# Binding an AIG2-like domain with a minibinder

A surface that mixes oily side chains, charges and strand backbone poses a chemical problem: a binder must cover the nonpolar parts while finding partners for the polar groups it buries. Here that surface belongs to a gamma-glutamylcyclotransferase AIG2-like domain-containing protein from unclassified Candidatus Tectomicrobia. All structures and outcomes are model predictions, and experiments might show something different.

Target sequence: MRRRCPLSEPAGTARLEGYALRIALPANRPPGQGFATVTAAPGRSVPGALFRLHRGDLKALDAYEGFPTLYAREEFAVLAGGRRVKAFLYRMYEPLRPAPPEAGYAKTLREGYADFALPAEVLEEALAETEGIHL

Starting binder, 88 residues: SPPAELRRLLRALEANPGDPAAVRRALYEYFRRIWRRSLRRRRRRARSGDAPSDDEEWVQFRFGPFRMFASREAVRELIRVLRELLAQ

Each candidate makes replacements in the template, the best binder so far, and is compared with it. The template stays the same unless a candidate improves on it.

## The strand and its surroundings

What does W58G/F61L/F63L do to binding? It is predicted to impair it. In the template, binder W58 rests on target L53, L58 and F88, binder F61 on target L16, L50 and V78, and binder F63 on target L21, V38 and L89. The candidate has no reliable pose, plausibly because smaller side chains leave these nonpolar patches underfilled.

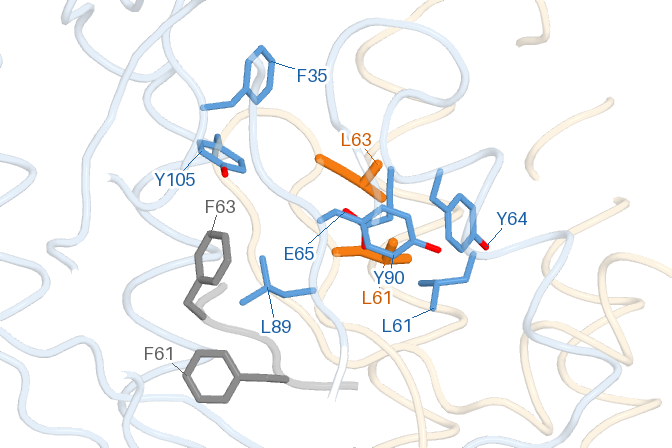
F61L and F63L, overlaid on the earlier pose near target F35, Y64 and L89, with old side chains gray, new ones orange and target residues blue. Dashes in these pictures mark polar contacts in a single prediction; the text counts only contacts that most of the models share.

How would you characterise the outcome of L27N/E57Y/F66P? Roughly unchanged binding is predicted. Binder N27 still meets target Y64, while Y57 trades a salt bridge with target R52 for packing along R52, L53 and H54. Binder position 66 shifts from target T108 to Y64. Gains and losses may cancel.

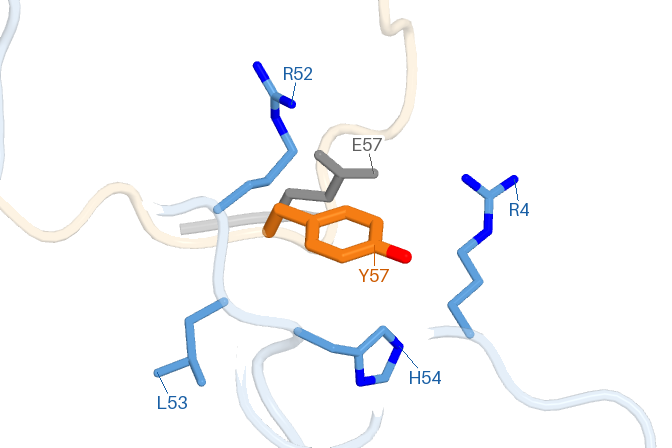
E57Y beside target R52, L53 and H54.

Is P65Q expected to keep, gain or lose binding? It is likely to lose some. Binder P65 lies against target T108 and L109, whereas the glutamine variant cannot be placed with confidence. Proline's rigid, nonpolar ring may both shape the loop and suit this patch.

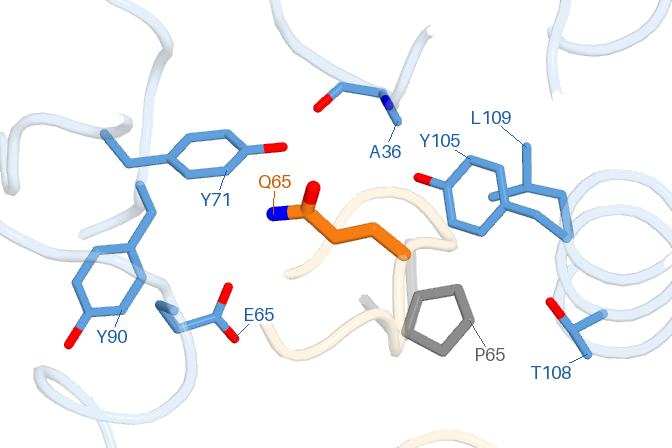
P65Q with target Y105, T108 and L109.

How should F31M compare with the template? Predicted binding is comparable. Binder F31, in the second helix, only grazes target L61, and methionine settles against target F51. Either hydrophobic side chain seems acceptable.

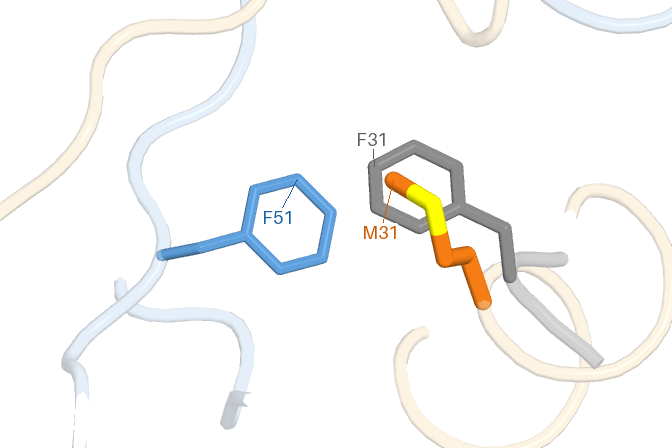
F31M near target F51, with the old binder overlaid on the new pose.

What effect does R24F/L39Y/F69A have? It weakens predicted binding. Binder R24 had formed a salt bridge with target E102, while L39 only brushed target A11 and D115, and F69 target F35. Losing the charge pair may matter, but the new pose is uncertain and no replacement is tested alone.

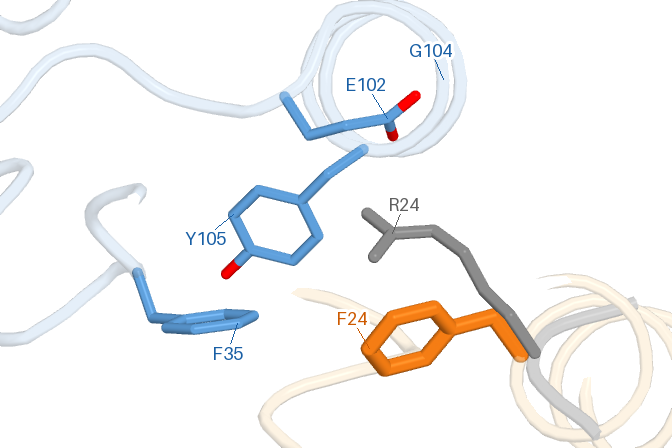
R24F overlaid on the earlier pose near target E102, G104 and Y105.

How does S53P/V59E/F69H fare? Improved binding is predicted, and it becomes the template. Binder V59 had packed on target L50 and A87; glutamate keeps the A87 contact and the backbone hydrogen bond to target F88 while pairing with target R52. Binder H69 sits more fully against target F35, and the previously free position 53 now skims target R52. The salt bridge is an attractive explanation, though credit belongs to the set.

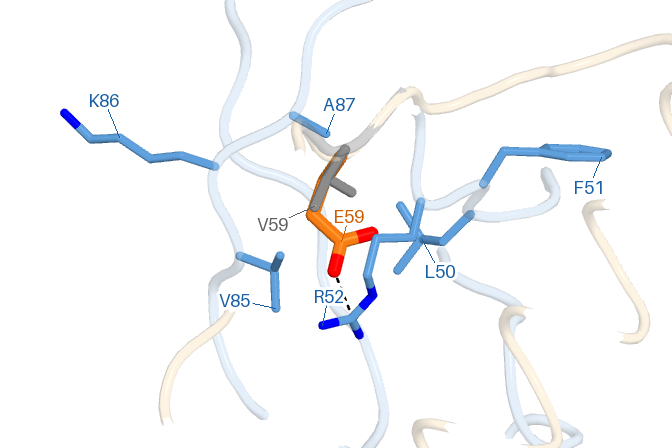
V59E among target L50, R52 and A87.

Should E56A keep, gain or lose binding? It is likely to gain, and is carried forward. The binder gives up a salt bridge and a backbone hydrogen bond with target R55, and alanine makes only glancing contact. Meanwhile, binder R37 gains a hydrogen bond to the backbone of target R52. Releasing the loop may let its neighbours settle, but the contacts do not fully explain the gain.

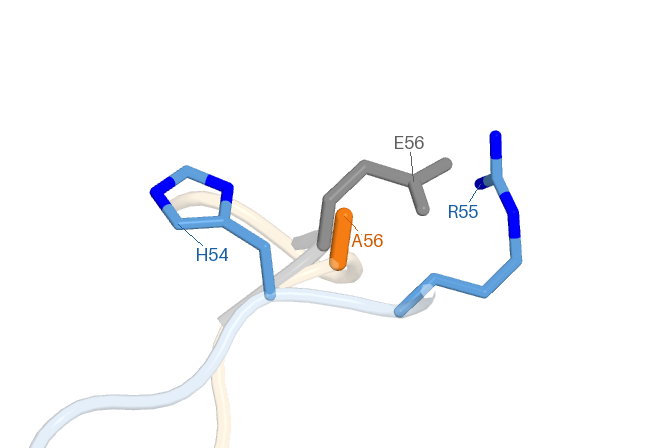
E56A beside target H54 and R55.

## The helices and the strand's backbone partners

What is expected of I34V/R42E/R45Y relative to the template? Binding is likely impaired. Binder V34 keeps isoleucine's contact with target F51, and Y45 removes a positive charge near target R52 without finding a partner. Binder position 42 exchanges packing on target G12 and L50, and a hydrogen bond to the L50 backbone, for a salt bridge with target R83. That exchange may be the costly one.

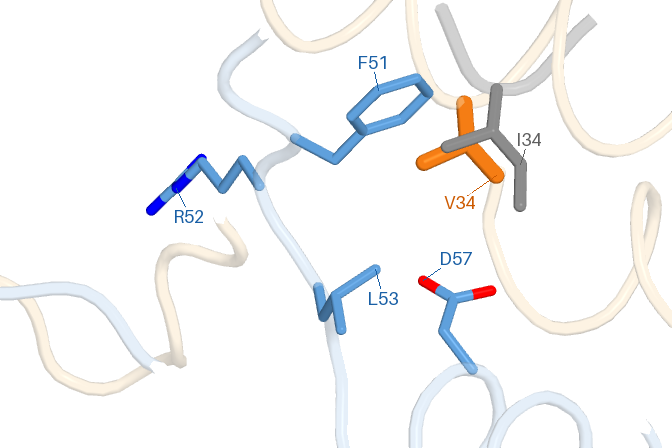
I34V near target F51, R52 and L53.

What does P2Y do to binding? It is predicted to impair it greatly. Binder P2 rests on target H54, and with tyrosine no dependable pose emerges. Proline's compact ring may suit the start of the first helix better than a larger, freer side chain.

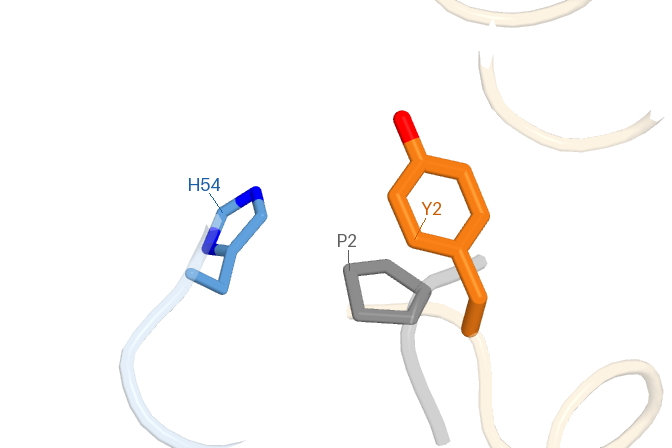
P2Y overlaid on the earlier pose beside target H54.

How would you describe the outcome of Q60Y/R62M/G64P? Greatly improved binding is predicted, making this the new template. Binder Y60 keeps glutamine's contacts with target L53 and F88 and adds packing on F51, L61 and Y90. Binder M62 gives up arginine's salt bridge with target E65 but stays against F51. Both retain their backbone hydrogen bonds, to target F51 and A49 respectively. Where glycine hardly reached target L109, binder P64 packs against L21, L109 and Y113. Together they probably bury more nonpolar surface, and proline may also stiffen the loop.

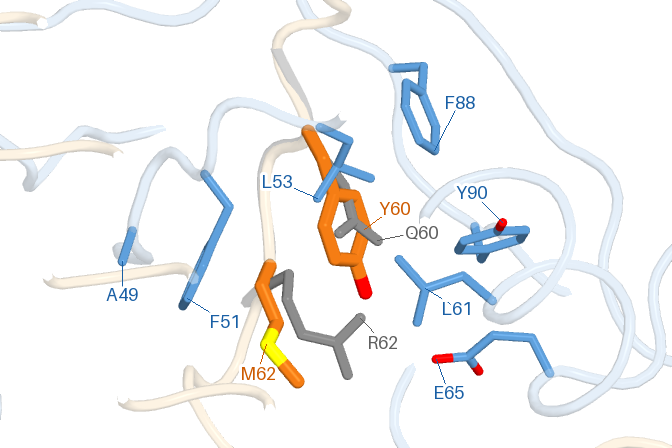
Q60Y and R62M among target A49, F51, L61, E65, F88 and Y90.

Is R41L/R42S/E57I expected to keep, gain or lose binding? A loss is likely. Binder position 41 remains marginal, but S42 lacks arginine's packing and its hydrogen bond to the backbone of target L50. Binder I57 still touches target H54 but cannot form the salt bridge with R52. The earlier E57Y candidate gave up that bridge and held its ground, which casts more suspicion on position 42.

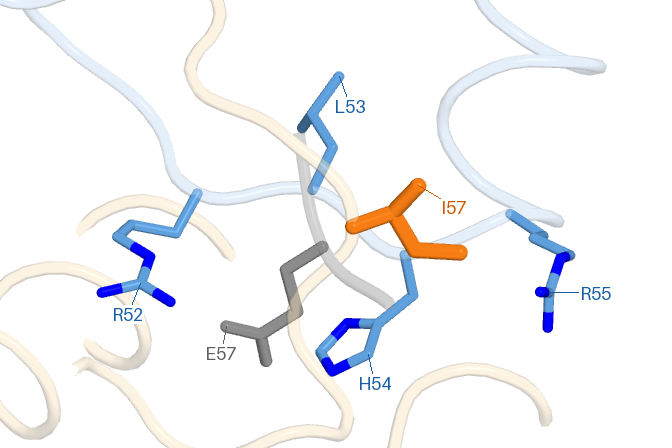
E57I beside target R52, H54 and R55.

## The long loop and the helical contacts

How should P2R/R67F/L82K compare with the template? Predicted binding is far weaker. Binder R2 and K82 each gain a salt bridge with target D57. However, binder F67 offers only packing where arginine had a salt bridge with target E65 and a hydrogen bond to the A36 backbone. The new charge pairs apparently cannot offset the other changes, including the loss of proline at position 2.

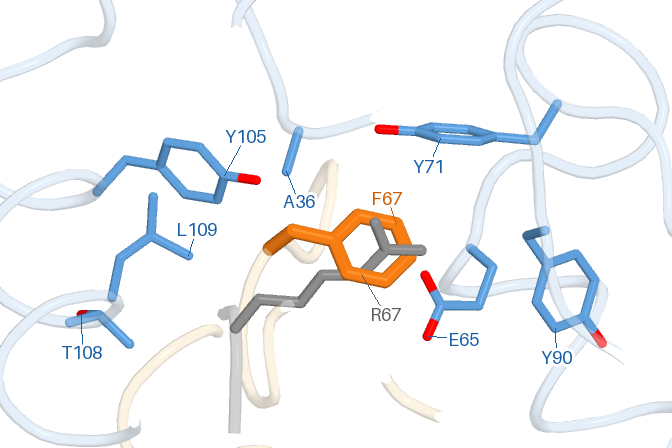
R67F among target A36, E65 and Y71.

What effect does L6M/F31V/E57K have? It sharply weakens predicted binding. Binder position 6 loses contact with target G56, and position 31 moves from target L61 to F51 and Y64. Binder K57 replaces the attraction to target R52 with a positive charge near target R55. Repulsion is a plausible contributor, though it is not isolated.

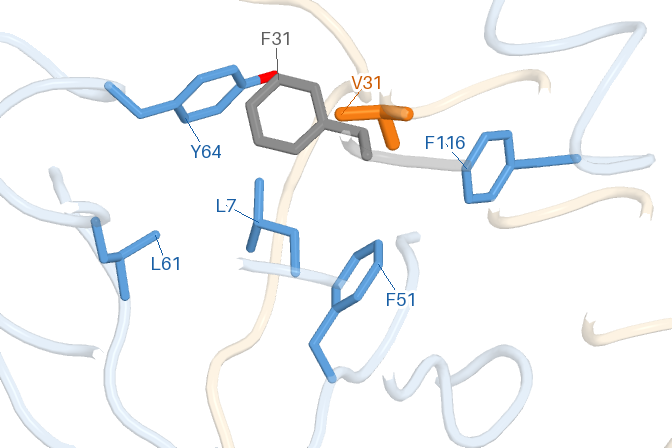
F31V with target F51, L61 and Y64.

How does P2M/H69M/L78M fare? Severely impaired binding is predicted. Binder M2 keeps the contact with target H54 and adds D57, while M78 shifts from target A60 to A63, staying against Y64. Binder H69 had nestled among target F35, Y64 and Y105, with a backbone hydrogen bond to Y64, but methionine makes only faint contacts. Losing either the histidine or the proline could account for this.

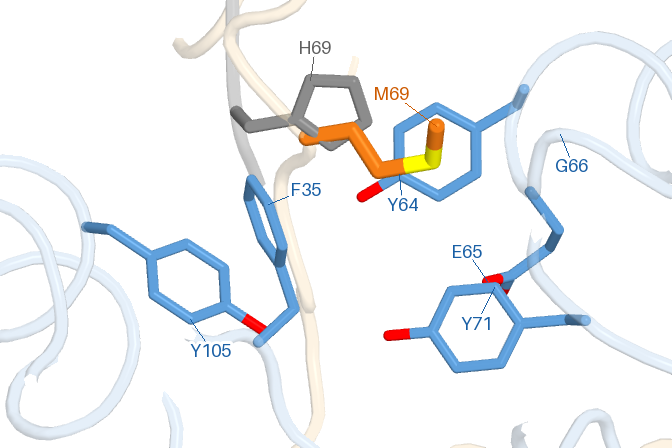
H69M near target F35, Y64 and Y105.

Should R37M/P53A/L78I keep, gain or lose binding? It is likely to lose some. Binder M37 forfeits arginine's salt bridge with target D57 and hydrogen bond to the R52 backbone. Position 53 has no lasting contact either way, and binder I78 moves from target A60 to A63 beside Y64. The missing polar links are the most evident candidate cause.

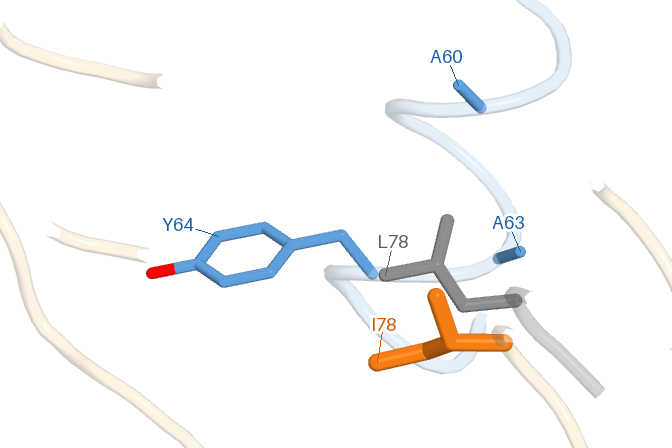
L78I beside target A60, A63 and Y64.

What is expected of L27K relative to the template? Binding is likely much impaired. Lysine still packs on target Y64, as leucine did, but binder Y30 loses its hydrogen bond to target D57, and binder W35 its contact with target A49. Asparagine was tolerated here in an earlier combination, so lysine's charge or length is a likelier problem than polarity itself.

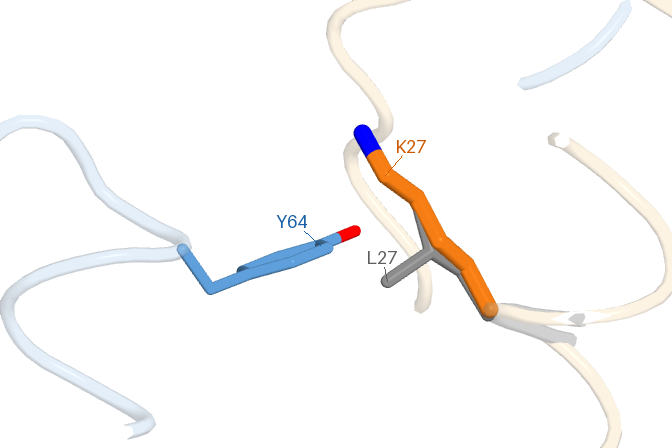
L27K against target Y64.

## What the target asks of a binder

The best design carries S53P/E56A/V59E/Q60Y/R62M/G64P/F69H. Its interface is modelled with confidence, and it is predicted to bind far better than the starting binder.

Final sequence: SPPAELRRLLRALEANPGDPAAVRRALYEYFRRIWRRSLRRRRRRARSGDAPPDDAEWEYFMFPPFRMHASREAVRELIRVLRELLAQ

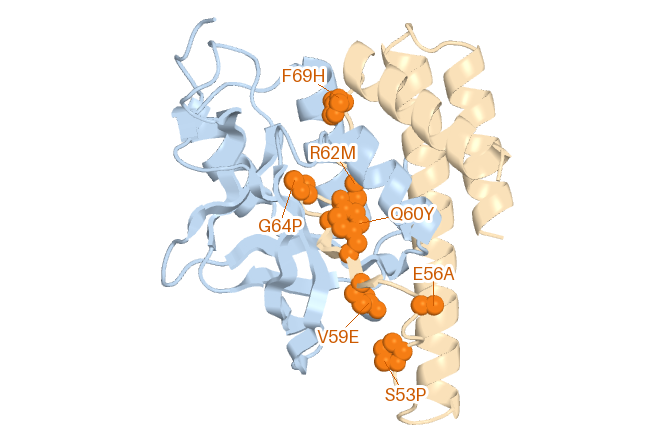
The final complex, with the target pale blue, the binder pale orange and side chains that differ from the start as orange spheres.

The predictions favor a binder strand that hydrogen-bonds to the backbone of target A49, F51, L53 and F88, with large aromatics at binder positions 58, 60, 61 and 63 and methionine at 62. They also favor prolines at binder positions 2, 64 and 65, alanine at 56, histidine at 69 and an uncharged side chain at 27.

Polar groups appear most useful when well matched: binder E57 and E59 with target R52, and binder R24, R37, R42 and R67 with target E102, D57, the L50 backbone and E65 respectively. Many of these preferences rest on grouped replacements and remain tentative.

The predictions argue against shrinking the aromatic core, replacing binder P2 or P65, and placing lysine at binder position 27 or, less certainly, 57. Extra salt bridges alone do not ensure better predicted binding.